Nanobody variants against a bacterial four helix bundle protein

A glutamate stood out on one helix of the target, a bacterial four helix bundle protein, with the CDR1 and CDR2 loops of a nanobody gathered around it. All structures and effects reported here were computed predictions, not measurements.

Target sequence: MQDFRNLEVWKLAHQFTLIVYEVTKVFPGDERFGLVSQLRRASCSIGSNLAEGCGRGSDADFARFVQMSQGSASEVDYQLLLSRDLGFLPDEEYQTITEKLGSTRRMLNALLSRLRKS

Starting binder sequence: QVQLVESGGGLVQAGGSLRLSCAASGSTLGLFSMGWYRQAPGKQRELVAAIFSGGIPLYGDFVKGRFTISRGNAKNTVYLQMNSLSVEDTAVYYCAATSEEGRGGGFAYWGQGTQVTVSS

Co-folded model of the target and the binder:
Amino acid sequence: MQDFRNLEVWKLAHQFTLIVYEVTKVFPGDERFGLVSQLRRASCSIGSNLAEGCGRGSDADFARFVQMSQGSASEVDYQLLLSRDLGFLPDEEYQTITEKLGSTRRMLNALLSRLRKS
Amino acid sequence: QVQLVESGGGLVQAGGSLRLSCAASGSTLGLFSMGWYRQAPGKQRELVAAIFSGGIPLYGDFVKGRFTISRGNAKNTVYLQMNSLSVEDTAVYYCAATSEEGRGGGFAYWGQGTQVTVSS
Repeated sequence: MQDFRNLEVWKLAHQFTLIVYEVTKVFPGDERFGLVSQLRRASCSIGSNLAEGCGRGSDADFARFVQMSQGSASEVDYQLLLSRDLGFLPDEEYQTITEKLGSTRRMLNALLSRLRKS
Repeated sequence: QVQLVESGGGLVQAGGSLRLSCAASGSTLGLFSMGWYRQAPGKQRELVAAIFSGGIPLYGDFVKGRFTISRGNAKNTVYLQMNSLSVEDTAVYYCAATSEEGRGGGFAYWGQGTQVTVSS
């Protein structure tokens, strides 16, 4: 049985999501139901899809949910860029947060490759 | 209306440790995050570590577990414990703080900087 809490990629995704919640606290109030909501939802989906995949009975099902996590990570990547360009996220923080997302994405890619080989 | 005062910098041998302190004074209500940035000659300023109001830390990738950011009991002070220092860590280290006024436009408050020099 796979416990998602034991996945290293889940640990990275979870920490990344916590960071997204912290940094979006100071976004403009007008964005509460816009970009704040979208960023939090998409970042949370990375970990949620991994957890759901761990509950499935086959590597093929697990791989499908890992692919959904990849999609959510891509969505967050764009939304972070938008946040920086709109001036909501300082450049230095944007660079560091994007590096953390990049690490998560590389581990998702590696996991997916392993699941498809077997 | 917030002043940031750094201390703890200096000269240290490679492999050694330093502890930086930053104290905020003045109108500290509304400070969201505090942190440390560094700039070496000829390089862009980079984030070393930040700690947000919820206590979540964010570290630059180059830190690799060697540095730890923490808040003091009064929450107006942040510390940066720097272990396993190398020559590449030589830079001016700046304390910075973000408030709601500074969001979206960078950090609202900056200290004067403290030099950290790591010798071989």

Numbering ran sequentially along each chain, without an antibody scheme. The glutamate, target E22, met binder F32, F52, G54 and I56, while the binder's framework and L58 lay along the target helix bearing E92, T96 and K100. Each round made substitutions in the incumbent, the best binder so far.

Round 1 changed F to R at position 52, in CDR2, and predicted binding was severely compromised. The phenylalanine had rested against target E22 and V23, whereas the arginine variant could not be placed reliably. Arginine might have paired with a nearby glutamate, but losing a flat ring over the valine probably mattered more.

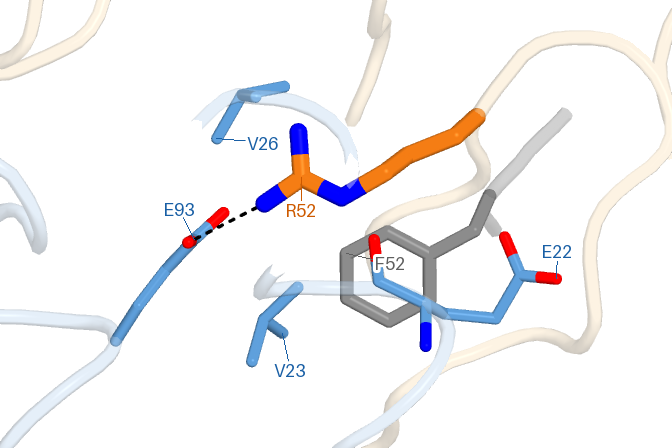
F to R at position 52, with the old side chain gray, the new one orange, and target E22, V23, V26 and E93 blue. In every panel, a dashed line is a polar contact in that particular model; a bond that most other predictions lack is treated as absent in the text.

In round 2, G to S at position 54 favored binding in the prediction, and the variant became the incumbent. Glycine had hydrogen bonded to target E22 through its backbone. Serine bonded through its side chain, a short hydroxyl that plausibly suited the carboxylate better. Elsewhere, binder Y37 gained a hydrogen bond to target E93.

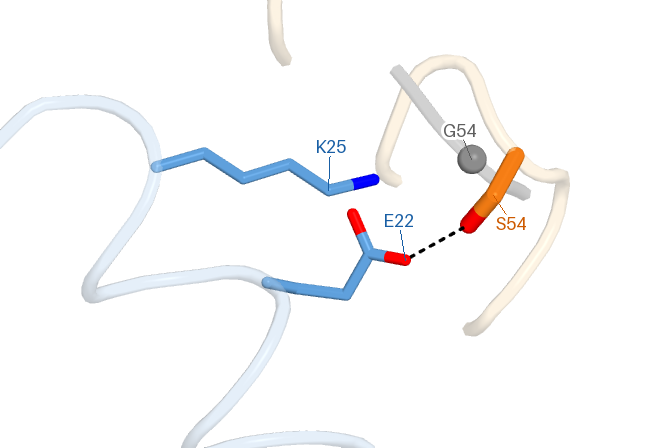
G to S at position 54, beside target E22 and K25.

Round 3 combined F to N at position 52 with E to I at position 101, which appeared to impair modelled binding greatly. No dependable binding geometry emerged. Binder E101, in CDR3, had made no lasting contact, so removal of the ring from target E22 and V23 was the likelier cause.

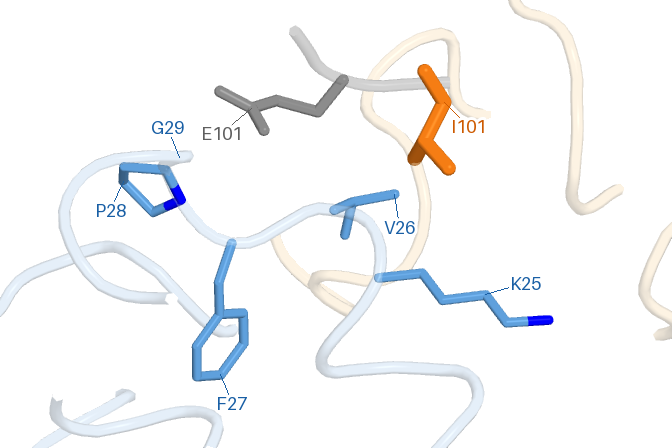
E to I at position 101, superimposed on the earlier pose near target K25 through G29.

Judged against the incumbent, round 4's L to V at position 58 and E to R at position 101 conferred much weaker predicted binding. Binder L58 had nestled among target I19, T96 and K100, and the variant's placement was uncertain. The shorter valine may have failed to span the two helices, though its effect was not isolated.

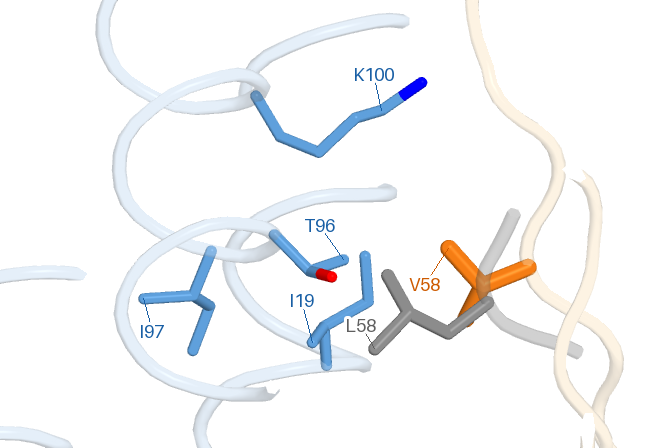
L to V at position 58, with target I19, T96, I97 and K100.

Round 5 introduced F to H at position 32 and F to Y at position 52. Predicted binding improved, and both were carried forward. Histidine kept the packing against target E22, K25 and V26 and added a hydrogen bond to the E22 backbone. Tyrosine still covered target E22 and V23 while bonding to E93, which lost its bond with binder Y37. Each substitution preserved a ring and added a polar group, but neither could be credited alone.

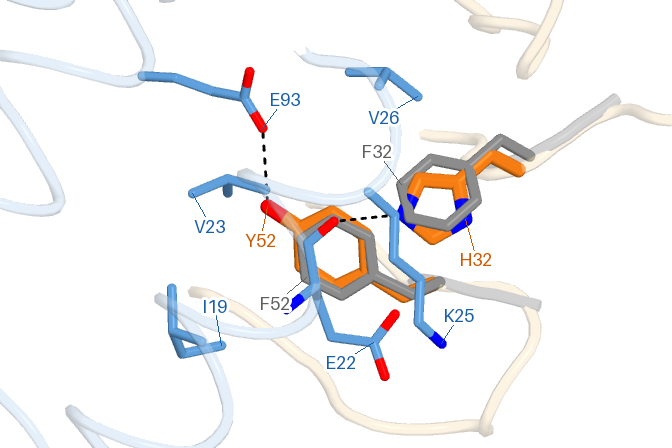
F to H at position 32 and F to Y at position 52, among target I19, E22, V23, K25, V26 and E93.

Applied together in round 6, S to H at position 54 and G to Y at position 104 strongly disfavored computed binding. The serine had bonded to target E22, and the glycine had grazed target V26, P28, G87 and F88. With no credible complex to inspect, crowding by either new ring remained a conjecture.

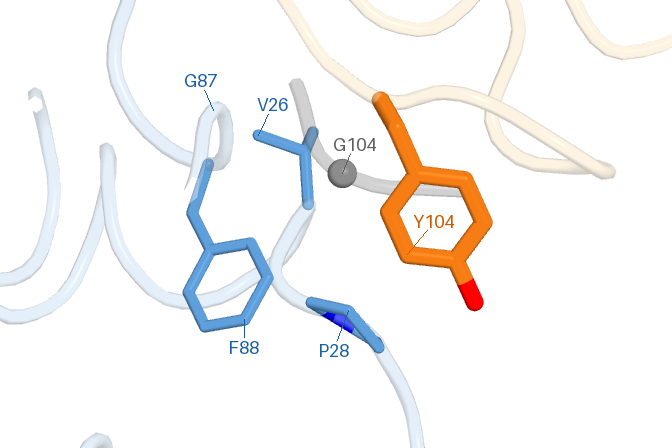
G to Y at position 104, near target V26, P28, G87 and F88.

In round 7, Y to T at position 52 appeared to impair predicted binding severely, leaving the binder without a settled position. Threonine retained a hydroxyl but was presumably too short to cover target E22 and V23 or reach E93. Together with the arginine result, this pointed to the aromatic ring as the important feature.

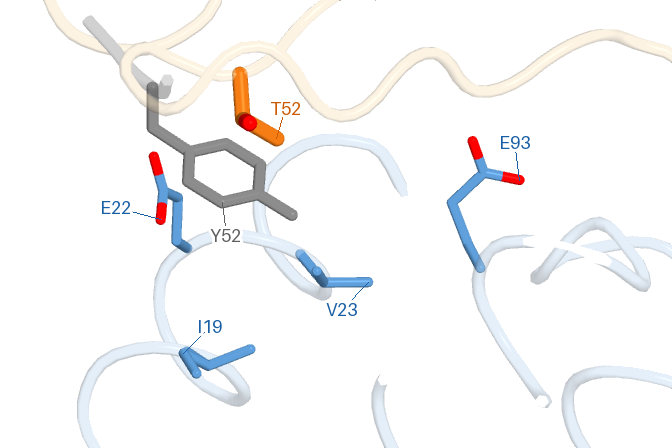
Y to T at position 52, facing target I19, E22, V23 and E93.

Round 8, L to S at position 58, conferred far weaker modelled binding than the incumbent's, and the variant had no trustworthy pose. This time the position was changed alone. A small polar side chain probably left unfilled the space between target I19, T96 and the hydrocarbon stem of K100.

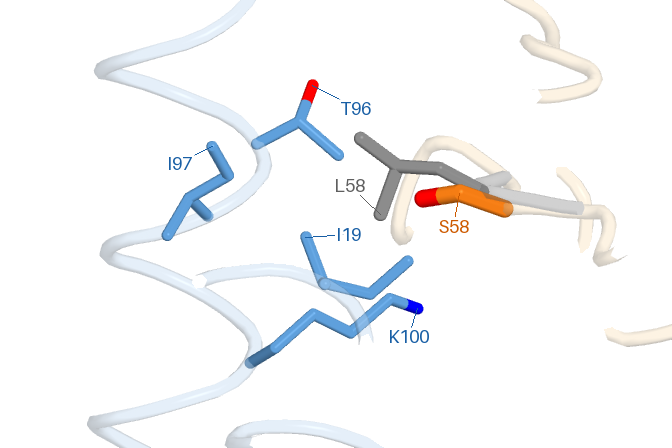
L to S at position 58, overlaid on the earlier pose with target I19, T96, I97 and K100.

With G to Y at position 105 in round 9, predicted binding was essentially untouched, and the incumbent stayed. A main-chain hydrogen bond with target F88 gave way to a glancing contact with target G87. That bond seemed dispensable, and the added ring found little to lie against.

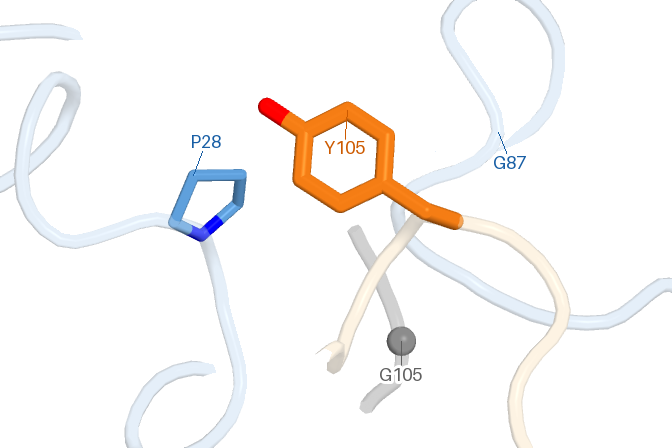
G to Y at position 105 near target P28 and G87, with the old binder superimposed on the new pose.

Round 10 applied L to Y at position 58 and S to G at position 99, which heavily disfavored computed binding. The complex became ill defined. Tyrosine may have been too large for leucine's place beside target I19, T96 and K100. Binder S99 had only brushed target V26, but a glycine there could also have loosened CDR3.

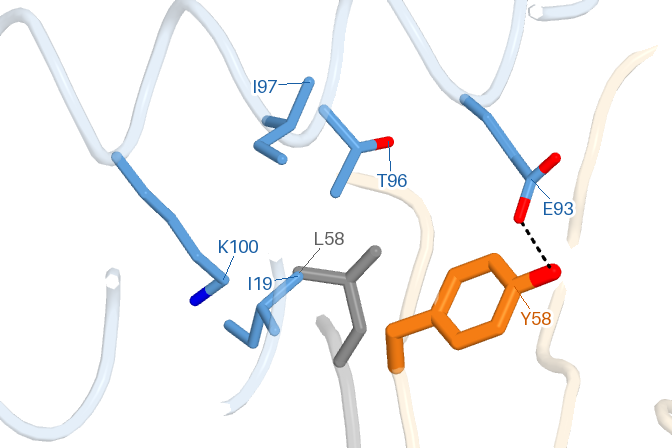
L to Y at position 58, with target I19, E93, T96, I97 and K100.

In round 11, I to N at position 56 with G to I at position 106 appeared to impair predicted binding sharply. Asparagine stayed against target E22 and hydrogen bonded to it, but gave up the contact with target L18. Binder position 106 went from skimming target V26 to leaning on G87. Lost nonpolar packing or a disturbed CDR3 could have outweighed the new contacts.

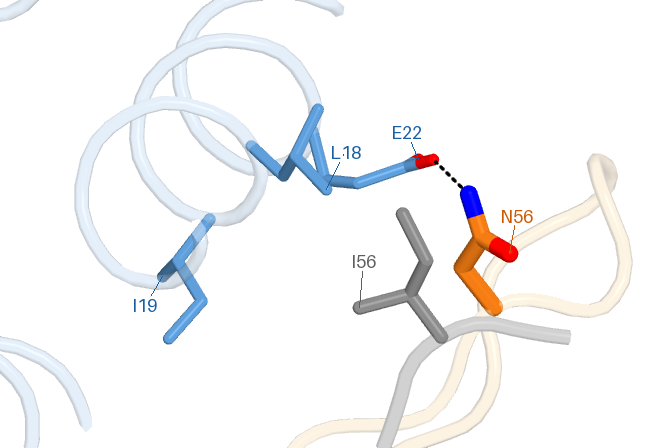
I to N at position 56, beside target L18, I19 and E22.

Relative to the incumbent, round 12's L to V at position 58 and G to L at position 105 conferred greatly diminished modelled binding. No reliable pose remained to show leucine's former site or the glycine's backbone bond to target F88. Since position 105 had tolerated tyrosine, suspicion fell mainly on the valine.

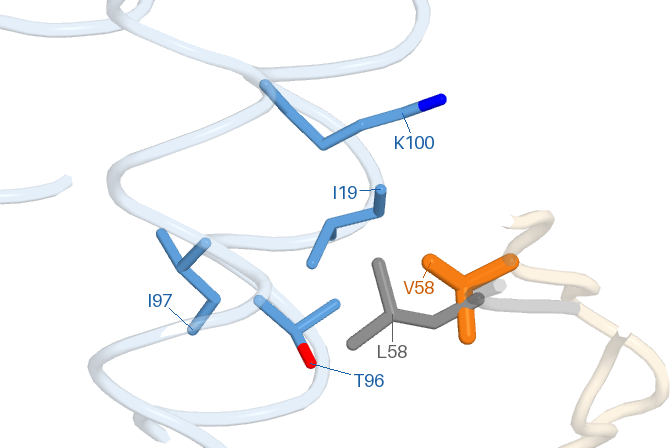
L to V at position 58, among target I19, T96, I97 and K100.

Round 13 changed H to L at position 32, leaving predicted binding about the same, so histidine was retained. Leucine made only faint contact with target V26, without the bond to the E22 backbone or the packing on E22 and K25. The contacts did not explain why so much could be lost so cheaply.

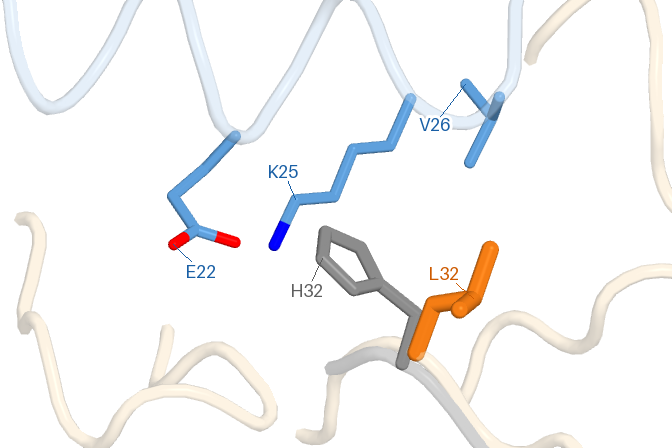
H to L at position 32, next to target E22, K25 and V26.

Applied in round 14, P to M at position 57 and F to Y at position 107 favored computed binding, and both entered the incumbent. Their own contacts offered no explanation: position 57 still just grazed target I19, and position 107 still had no steady partner. Target E93 traded its hydrogen bond with binder Y52 for a bond and packing with binder Y37, hinting at an indirect adjustment of the fit.

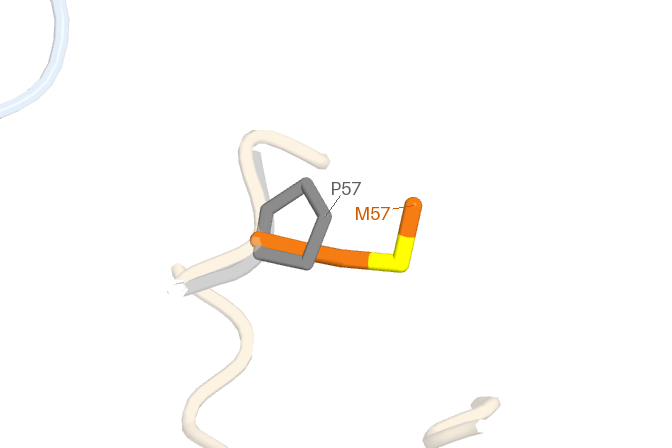
P to M at position 57, with no target residue near enough to draw.

In round 15, S to N at position 54 and G to V at position 104 appeared to impair modelled binding greatly. Asparagine still bonded to target E22, and valine settled against target P28 and F88. However, target E93 switched from binder Y37 back to Y52, and binder T98 came away from target V26. Accommodating either larger side chain may have shifted the wider interface.

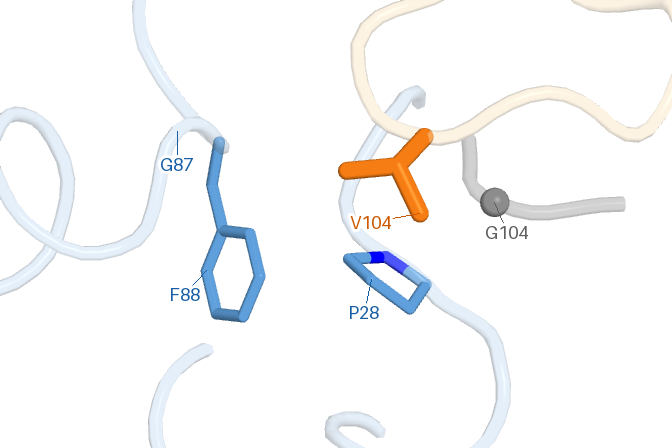
G to V at position 104, with target P28, G87 and F88.

Round 16 paired Y to I at position 52 with L to D at position 58, conferring far poorer predicted binding than the incumbent's. The variant could not be positioned with confidence. It lacked both the ring over target E22 and V23 and the leucine between the helices, and either loss might have sufficed.

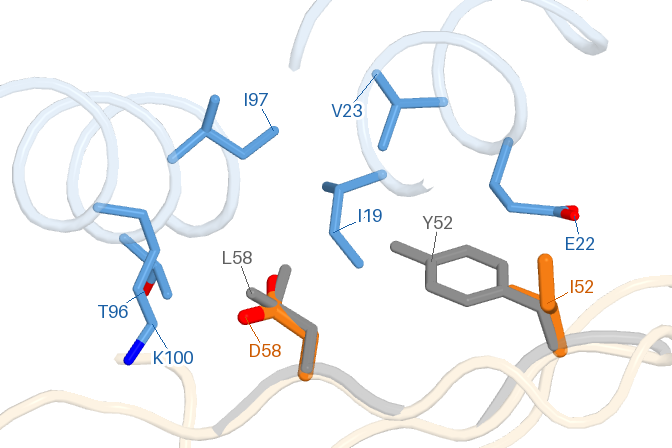
Y to I at position 52 and L to D at position 58, overlaid on the earlier pose with target I19, E22, V23, T96, I97 and K100.

When L to D at position 58 was made alone in round 17, predicted binding was badly compromised. Aspartate formed a salt bridge with target K100 and still touched I19, but left T96. New contacts appeared at target Q15 and V26, while binder Y37 lost target E93 and binder R45 lost its salt bridge with E92. Pairing charges was apparently a poor replacement for leucine's nonpolar fit.

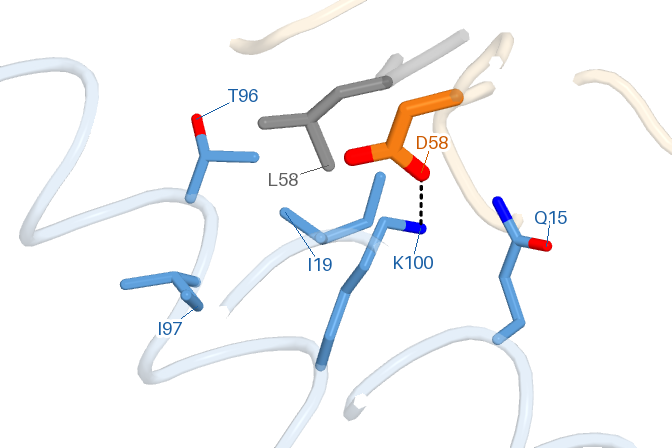
L to D at position 58, with target Q15, I19, T96, I97 and K100.

In round 18, H to L at position 32 with A to S at position 108 was roughly neutral for computed binding, and neither was kept. Of histidine's partners, leucine retained only target K25, and position 108 made no steady contact in either form. Histidine's hydrogen bond again seemed to contribute little.

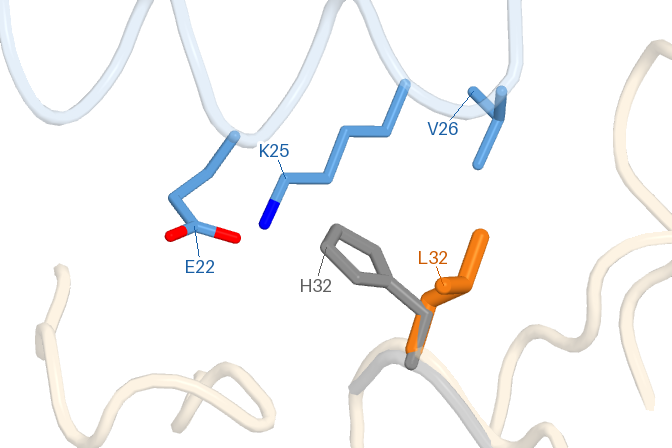
H to L at position 32, facing target E22, K25 and V26.

In round 19, M to F at position 57 and G to S at position 105 appeared to impair predicted binding. Phenylalanine, like methionine, only brushed target I19, while serine lost glycine's light contacts with target V26, F27 and P28. The backbone bond to V26 moved from binder G106 to G104, and binder R103 came to rest on target V26 and F27. This CDR3 rearrangement may have been costly, though the substitutions were not separated.

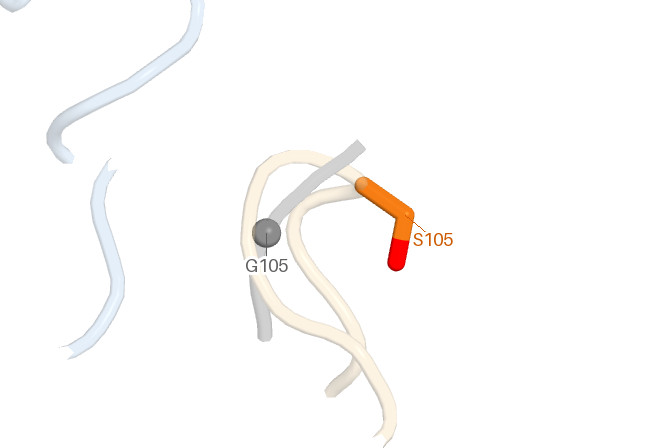
G to S at position 105, with the old binder overlaid on the new pose and no target residue close enough to draw.

The best design overall came from round 14, with predicted binding far better than the start's and a confidently modelled interface. It carried F to H at position 32, F to Y at position 52, G to S at position 54, P to M at position 57 and F to Y at position 107.

Final binder sequence: QVQLVESGGGLVQAGGSLRLSCAASGSTLGLHSMGWYRQAPGKQRELVAAIYSSGIMLYGDFVKGRFTISRGNAKNTVYLQMNSLSVEDTAVYYCAATSEEGRGGGYAYWGQGTQVTVSS

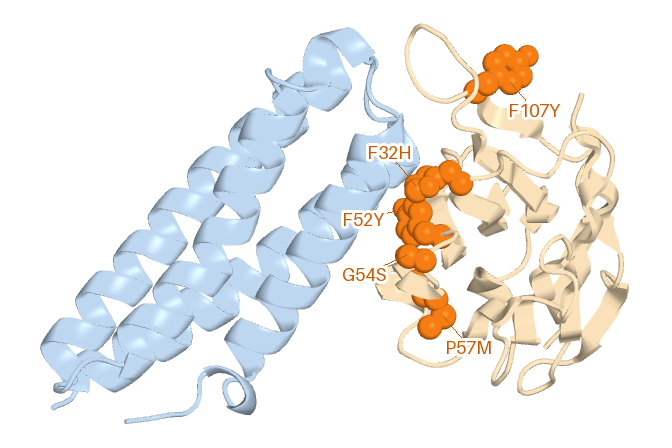
The whole final complex, with the target pale blue, the binder pale orange and side chains that differ from the start as orange spheres.

The predictions favored a binder anchored through CDR2, with an aromatic ring at position 52 over target E22 and V23, and leucine at position 58 against target I19, T96 and K100. Serine was preferred at position 54, bonding to target E22. Isoleucine at position 56, against target L18, looked worth keeping, though it was only replaced in a pair. Framework residues, never varied, completed the modelled site: binder Y37 met target E93, R45 paired with E92, L47 lay on E92 and T96, and Y59 and D61 engaged K100.

Binder position 32 accepted histidine or leucine, and M57 with Y107 was favored as a pair. The predictions argued against removing the ring at position 52 or putting a small polar or acidic residue at position 58, even for a salt bridge. More tentatively, because the evidence came from paired substitutions, they disfavored valine or tyrosine at position 58, side chains larger than serine at position 54, and bulk in place of the CDR3 glycines at positions 104 and 106.